An aspartate in a loop of the target, a FAS1 domain-containing protein from Actinomycetes, meets both an arginine and a tyrosine of the starting antibody Fv. Every structure and binding verdict here comes from computation rather than experiment.

Target: MPTGPGSVSGMAKDPVYVAASNNPRLTTLTQALSGRMNPDVNLVDTVNKGQFTLFAPTDQAFAKLDPATMDRFKTDGAFLNSLLTYHLVNGQLTPAQVDGVHQTLDANTTLTVTGTADSLKVNEAAVTCGGISTANAQLYMIDTVLMPPPGP

Starting Fv: VH: QVQLQQSGAEVKKPGESLKISCKGSGYTSTYYYIGWVRQMPGKGLEWMGIIRPYDSRTRYSPSFQGQVTISADKSISTAYMQWSSLKASDTAMYYCARLLHFLLQISSSGSSDGKVIWGQGTMVTVSS VL: DIQMTQSPSTLSASVGDRVTITCRASQSINFFLAWYQQKPGKAPKLLIYQADNLESGVPSRFSGSESGTEFTLTISSLQPDDFATYYCQQSLLGTITFGQGTKLEIK

That aspartate is target D106. Numbering is sequential along each chain, not an antibody scheme. Each step is compared with the parent, the best design so far.

## Step 1: Light-chain N30F

In CDR-L1, N30 hydrogen-bonds to target N90. What does an aromatic ring do here?

Prediction: Binding is reduced. F30 rests against target N90 but cannot hydrogen-bond, which may explain the loss. The parent stays.

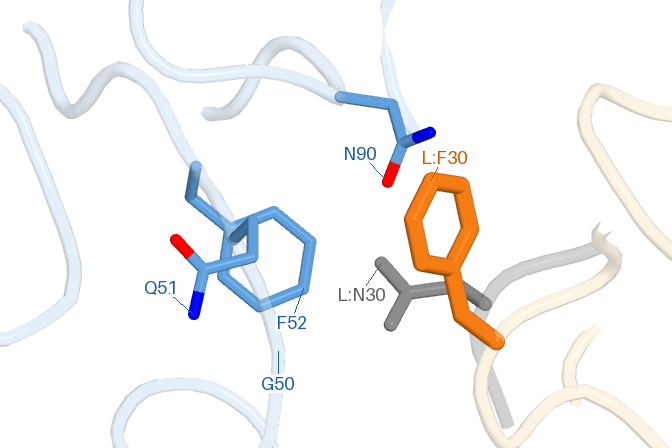
Light-chain N30F near target Q51 and N90, with the old side chain gray, the new orange and target residues blue. These views use one predicted model apiece and draw its polar contacts as dashes; only those that persist from model to model count as bonds in the text.

## Step 2: Heavy-chain Y33N

Y33, in CDR-H1, hydrogen-bonds to target D106. What if it shrinks to asparagine?

Prediction: Computed binding is essentially unchanged, and the parent stays. N33 makes no lasting contact, but heavy-chain Y54 gains a hydrogen bond to target R72, perhaps compensating.

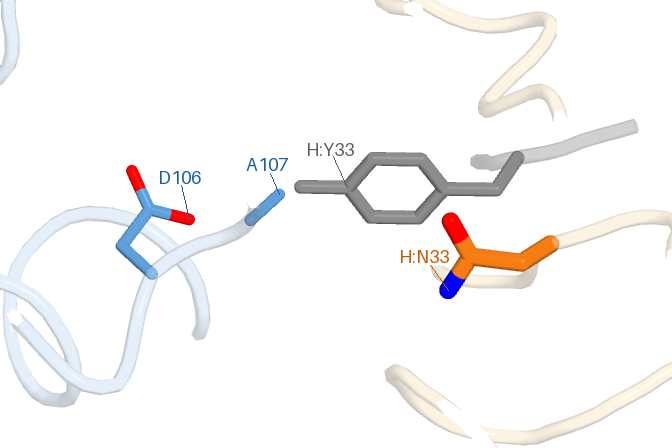
Heavy-chain Y33N near target D106 and A107.

## Step 3: Heavy-chain S29F

S29, in CDR-H1, hydrogen-bonds to target D76. How does phenylalanine compare?

Prediction: The mutation is computed to be highly unfavorable and is dropped. No reliable bound arrangement emerges, so crowding or the lost hydroxyl can only be suspected.

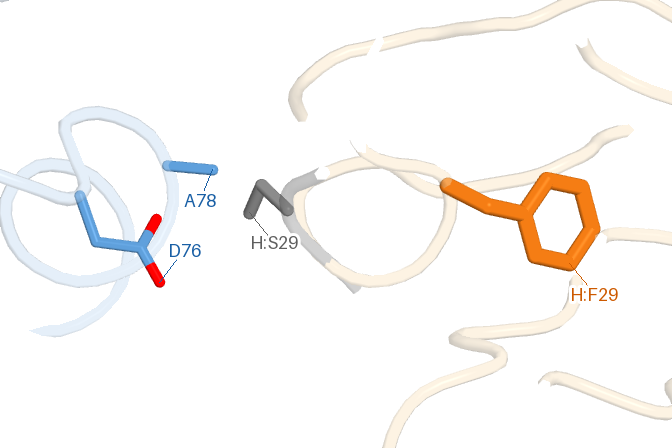
Heavy-chain S29F, overlaid on the parent's pose, near target D76 and A78.

## Step 4: Heavy-chain Y33F, F102Y and I106V

Y33 hydrogen-bonds to target D106, while in CDR-H3, F102 touches target A107 and I106 touches target N81. How do these conservative mutations fare together?

Prediction: Modelled affinity falls, so the parent stays. F33 lies against target A107, V106 meets target L43, and Y102 has no stable partner. No single mutation can be blamed.

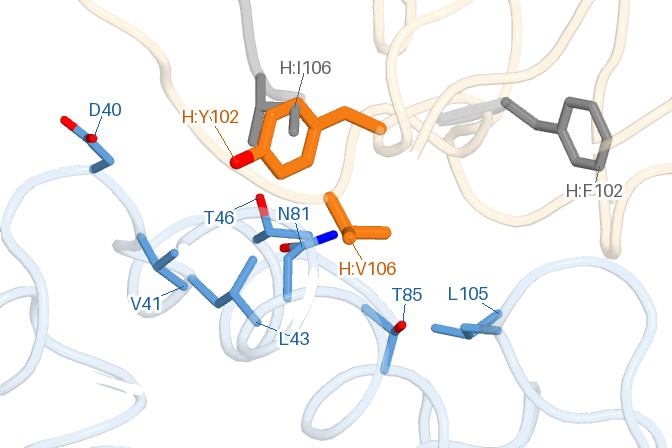
Heavy-chain I106V and F102Y near target L43, N81 and L105, with the parent overlaid on the new pose.

## Step 5: Heavy-chain V116D

V116, in CDR-H3, has no lasting target contact. What follows from giving it a charge?

Prediction: Computed binding is improved, and this becomes the parent. D116 also stays clear of the target, while hydrogen bonds appear from heavy-chain Y31 to target N81 and heavy-chain Y54 to target R72. The effect is presumably indirect, perhaps through loop shape.

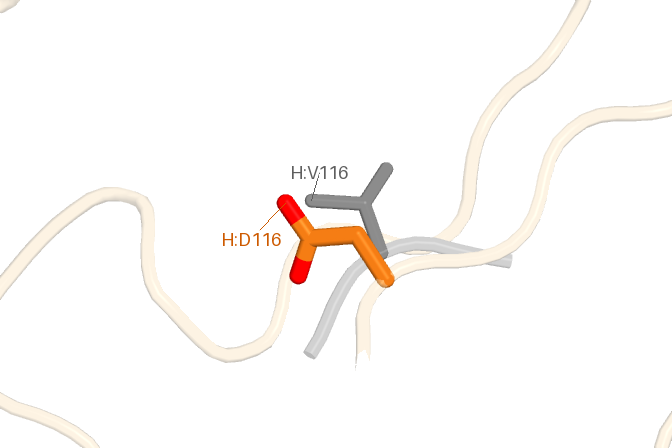
Heavy-chain V116D, with the parent overlaid on the new pose and no target residue close enough to draw.

## Step 6: Heavy-chain L104I

L104, in CDR-H3, nestles against target T46, T85 and L105. Does its branching matter?

Prediction: Modelled affinity holds level, and the parent stays. I104 loses target T46 but keeps T85 and L105, suggesting either hydrophobic shape serves.

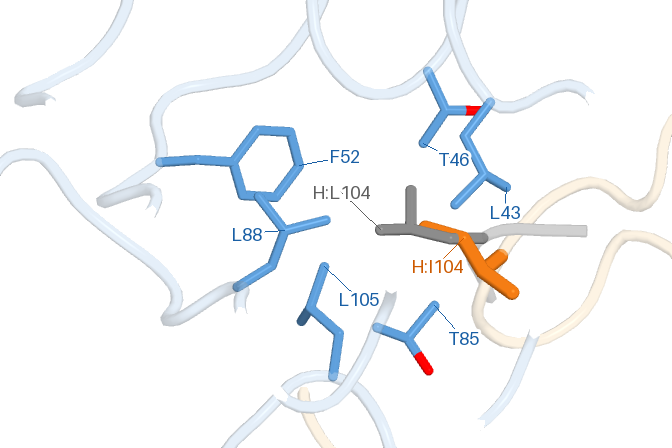
Heavy-chain L104I near target T46, T85 and L105.

## Step 7: Light-chain N30F

N30 now touches target G50 and Q51, hydrogen-bonding to the Q51 backbone and N90. How does phenylalanine fare in this parent?

Prediction: Computed affinity falls sharply, and the mutation is dropped. F30 touches only target N90, and the heavy-chain hydrogen bonds gained in step 5 vanish. These combined losses may explain the steeper fall.

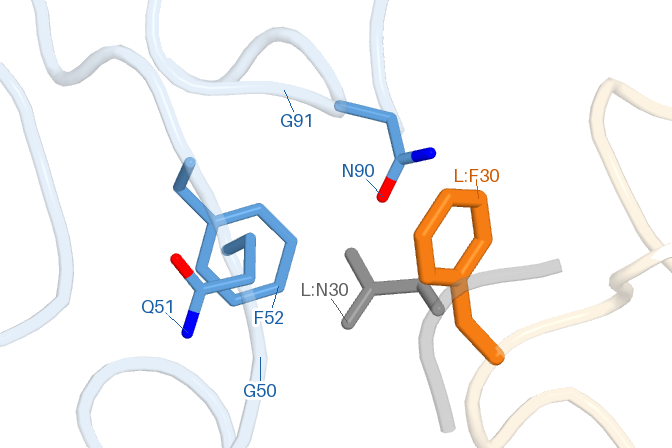
Light-chain N30F near target G50, Q51 and N90.

## Step 8: Heavy-chain S56A

S56, in CDR-H2, grazes target P152. What does removing its hydroxyl do?

Prediction: The mutation is computed to be neutral, and the parent stays. A56 remains just as peripheral, so the hydroxyl probably contributes little.

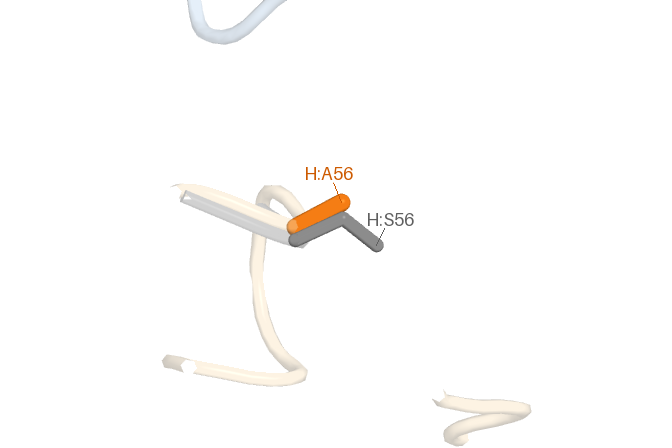
Heavy-chain S56A, with no target residue close enough to draw.

## Step 9: Light-chain D52S

D52, in CDR-L2, forms a salt bridge with target K49. What happens without the charge?

Prediction: Modelled binding is about the same, so the parent stays. S52 hydrogen-bonds to target K49, suggesting that a neutral polar partner suffices.

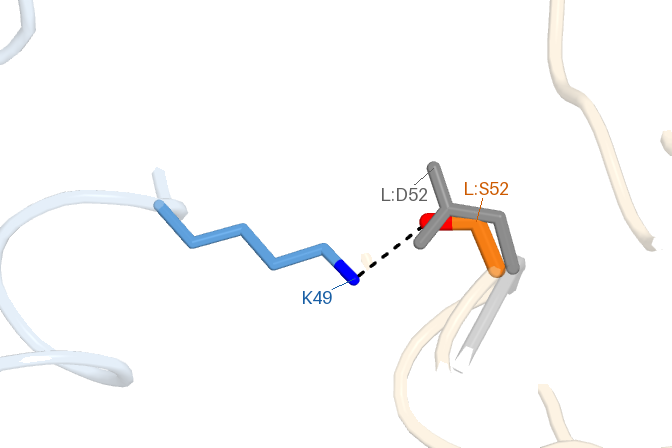
Light-chain D52S near target K49.

## Step 10: Heavy-chain Y31M

Y31, in CDR-H1, lies against target A78, N81 and S82 and hydrogen-bonds to N81. How does methionine compare?

Prediction: Computed affinity rises, making this the parent. M31 keeps target A78 and reaches D40, V41 and G77. Its flexible, nonpolar side chain may fit there well enough to outweigh the lost hydrogen bond.

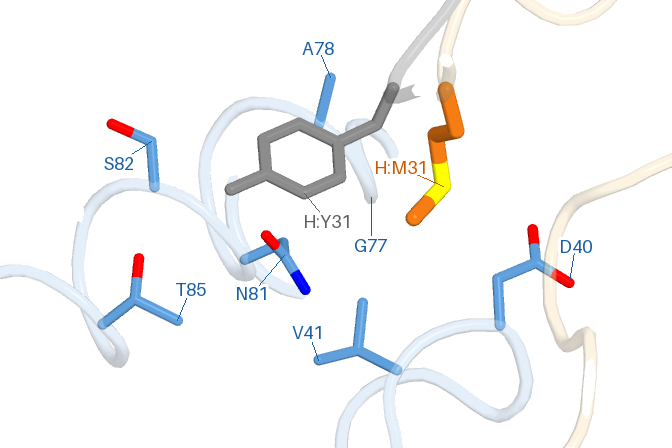
Heavy-chain Y31M near target D40, V41, G77, A78 and N81.

## Step 11: Heavy-chain Q105D and S112D, light-chain G94L

Q105, in CDR-H3, touches target N42 and L43 and hydrogen-bonds to N81 and the D40 and N42 backbones. S112 (CDR-H3) and G94 (CDR-L3) lack lasting contacts. What is the combined effect?

Prediction: Computed binding is improved, and all three are carried forward. D105 touches target V41 and N42, keeping the N42 backbone bond, while D112 finds no partner. L94 adds nonpolar contact with target A107, and heavy-chain R59 hydrogen-bonds to target N108. The credit cannot be divided.

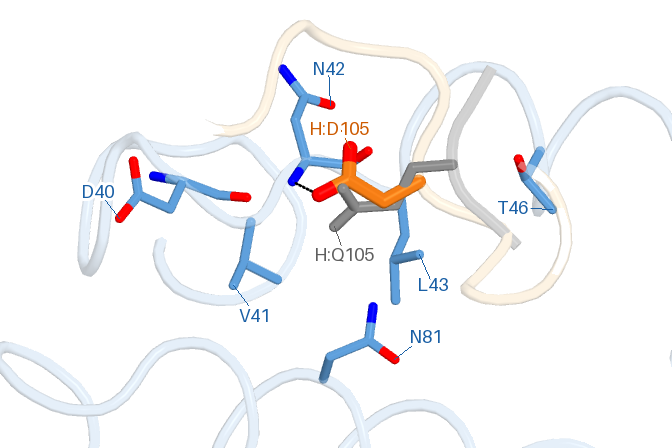
Heavy-chain Q105D near target V41, N42 and N81.

## Step 12: Heavy-chain R57K

R57, in CDR-H2, touches target A107 and T109 and hydrogen-bonds to the P149 and P150 backbones. How does lysine compare?

Prediction: Modelled affinity is unchanged, and the parent stays. K57 keeps the target P149 bond and forms a salt bridge with D106, which may offset losing P150.

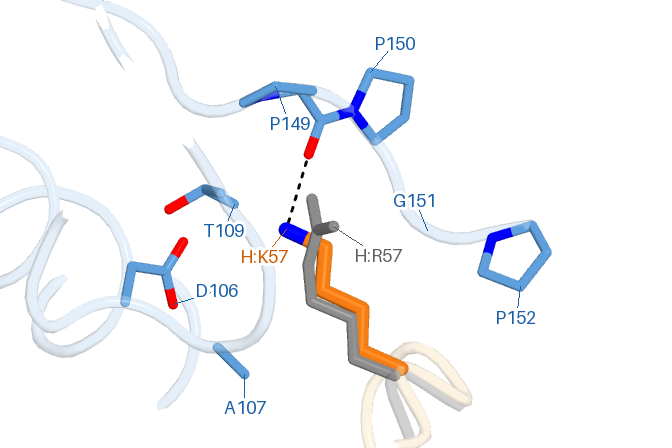
Heavy-chain R57K near target D106, A107, P149 and P150.

## Step 13: Heavy-chain R52Y and D105G, light-chain N30F

R52, in CDR-H2, forms a salt bridge with target D106. D105 touches target V41 and N42, and N30 hydrogen-bonds to target Q51 and N90. What if all three change?

Prediction: The combination is computed to be unfavorable and is dropped. Y52 only brushes target A78, G105 keeps just a backbone bond to target N42, and F30 lies against target Q51, N90 and G91. Lost side-chain interactions may be responsible, although heavy-chain R57 takes over the salt bridge.

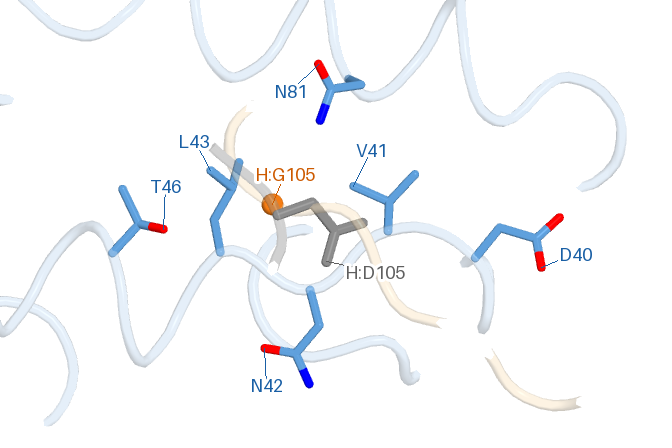
Heavy-chain D105G near target V41 and N42.

## Step 14: Heavy-chain S109T

S109, in CDR-H3, skims target D40. What does an added methyl do?

Prediction: Computed binding is unchanged, and the parent stays. T109 has no persistent contact, suggesting a peripheral position.

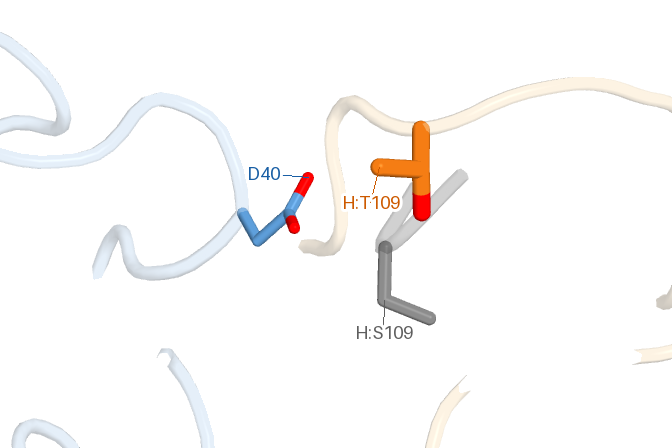
Heavy-chain S109T near target D40.

## Step 15: Light-chain N30F

N30 hydrogen-bonds to target N90 and the Q51 backbone. What does phenylalanine alone do in this parent?

Prediction: Modelled affinity stays about level, and the parent is kept. F30 covers target Q51, N90 and G91, and light-chain F32 also reaches N90. This broader packing may repay the lost hydrogen bonds, unlike in steps 1 and 7.

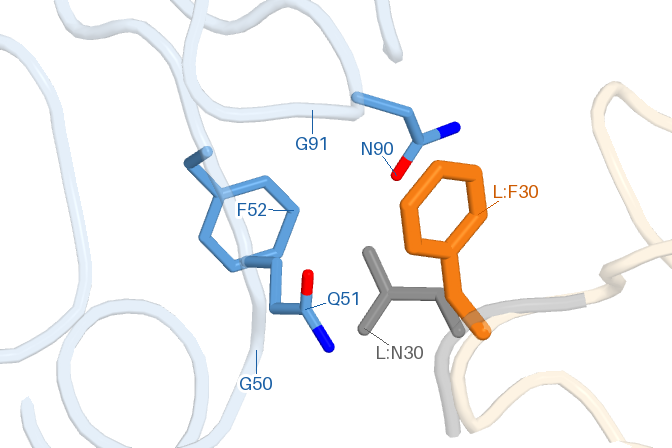
Light-chain N30F near target Q51, N90 and G91.

## What the target wants

The best design comes from step 11, carrying heavy-chain Y31M, Q105D, S112D and V116D and light-chain G94L. Its interface is confidently modelled, and its predicted binding is greatly improved over the start.

Final Fv: VH: QVQLQQSGAEVKKPGESLKISCKGSGYTSTMYYIGWVRQMPGKGLEWMGIIRPYDSRTRYSPSFQGQVTISADKSISTAYMQWSSLKASDTAMYYCARLLHFLLDISSSGSDDGKDIWGQGTMVTVSS VL: DIQMTQSPSTLSASVGDRVTITCRASQSINFFLAWYQQKPGKAPKLLIYQADNLESGVPSRFSGSESGTEFTLTISSLQPDDFATYYCQQSLLLTITFGQGTKLEIK

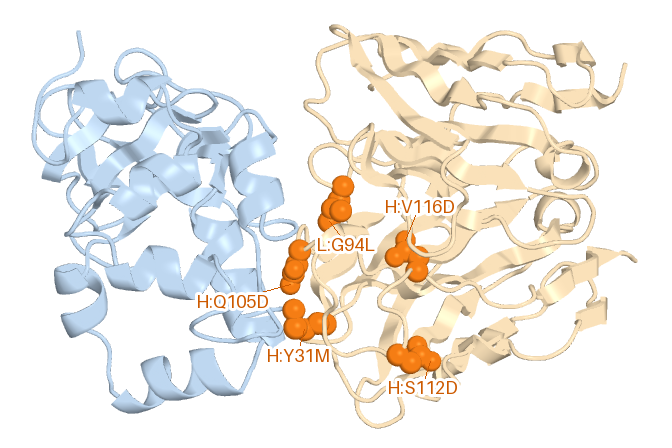
The final complex, with the target pale blue, the binder pale orange and mutated side chains as orange spheres.

On the heavy chain, the predictions favor methionine over tyrosine at 31, against target V41 and A78, and leucine or isoleucine at 104, against target L105. Either arginine or lysine suits 57. R52 pairs with target D106 and Y54 hydrogen-bonds to target R72 and D76, though neither was tested alone. Aspartate is favored at 116, apparently indirectly, while heavy-chain D105 and D112 and light-chain L94 are supported only as a group.

On the light chain, the modelled interface uses aromatic F31 and F32 against target F52, a polar residue at 52 for target K49, and asparagine at 30 for target Q51 and N90.

The predictions argue against phenylalanine at heavy-chain 29, against the combinations in steps 4 and 13, and against phenylalanine at light-chain 30, which at best breaks even.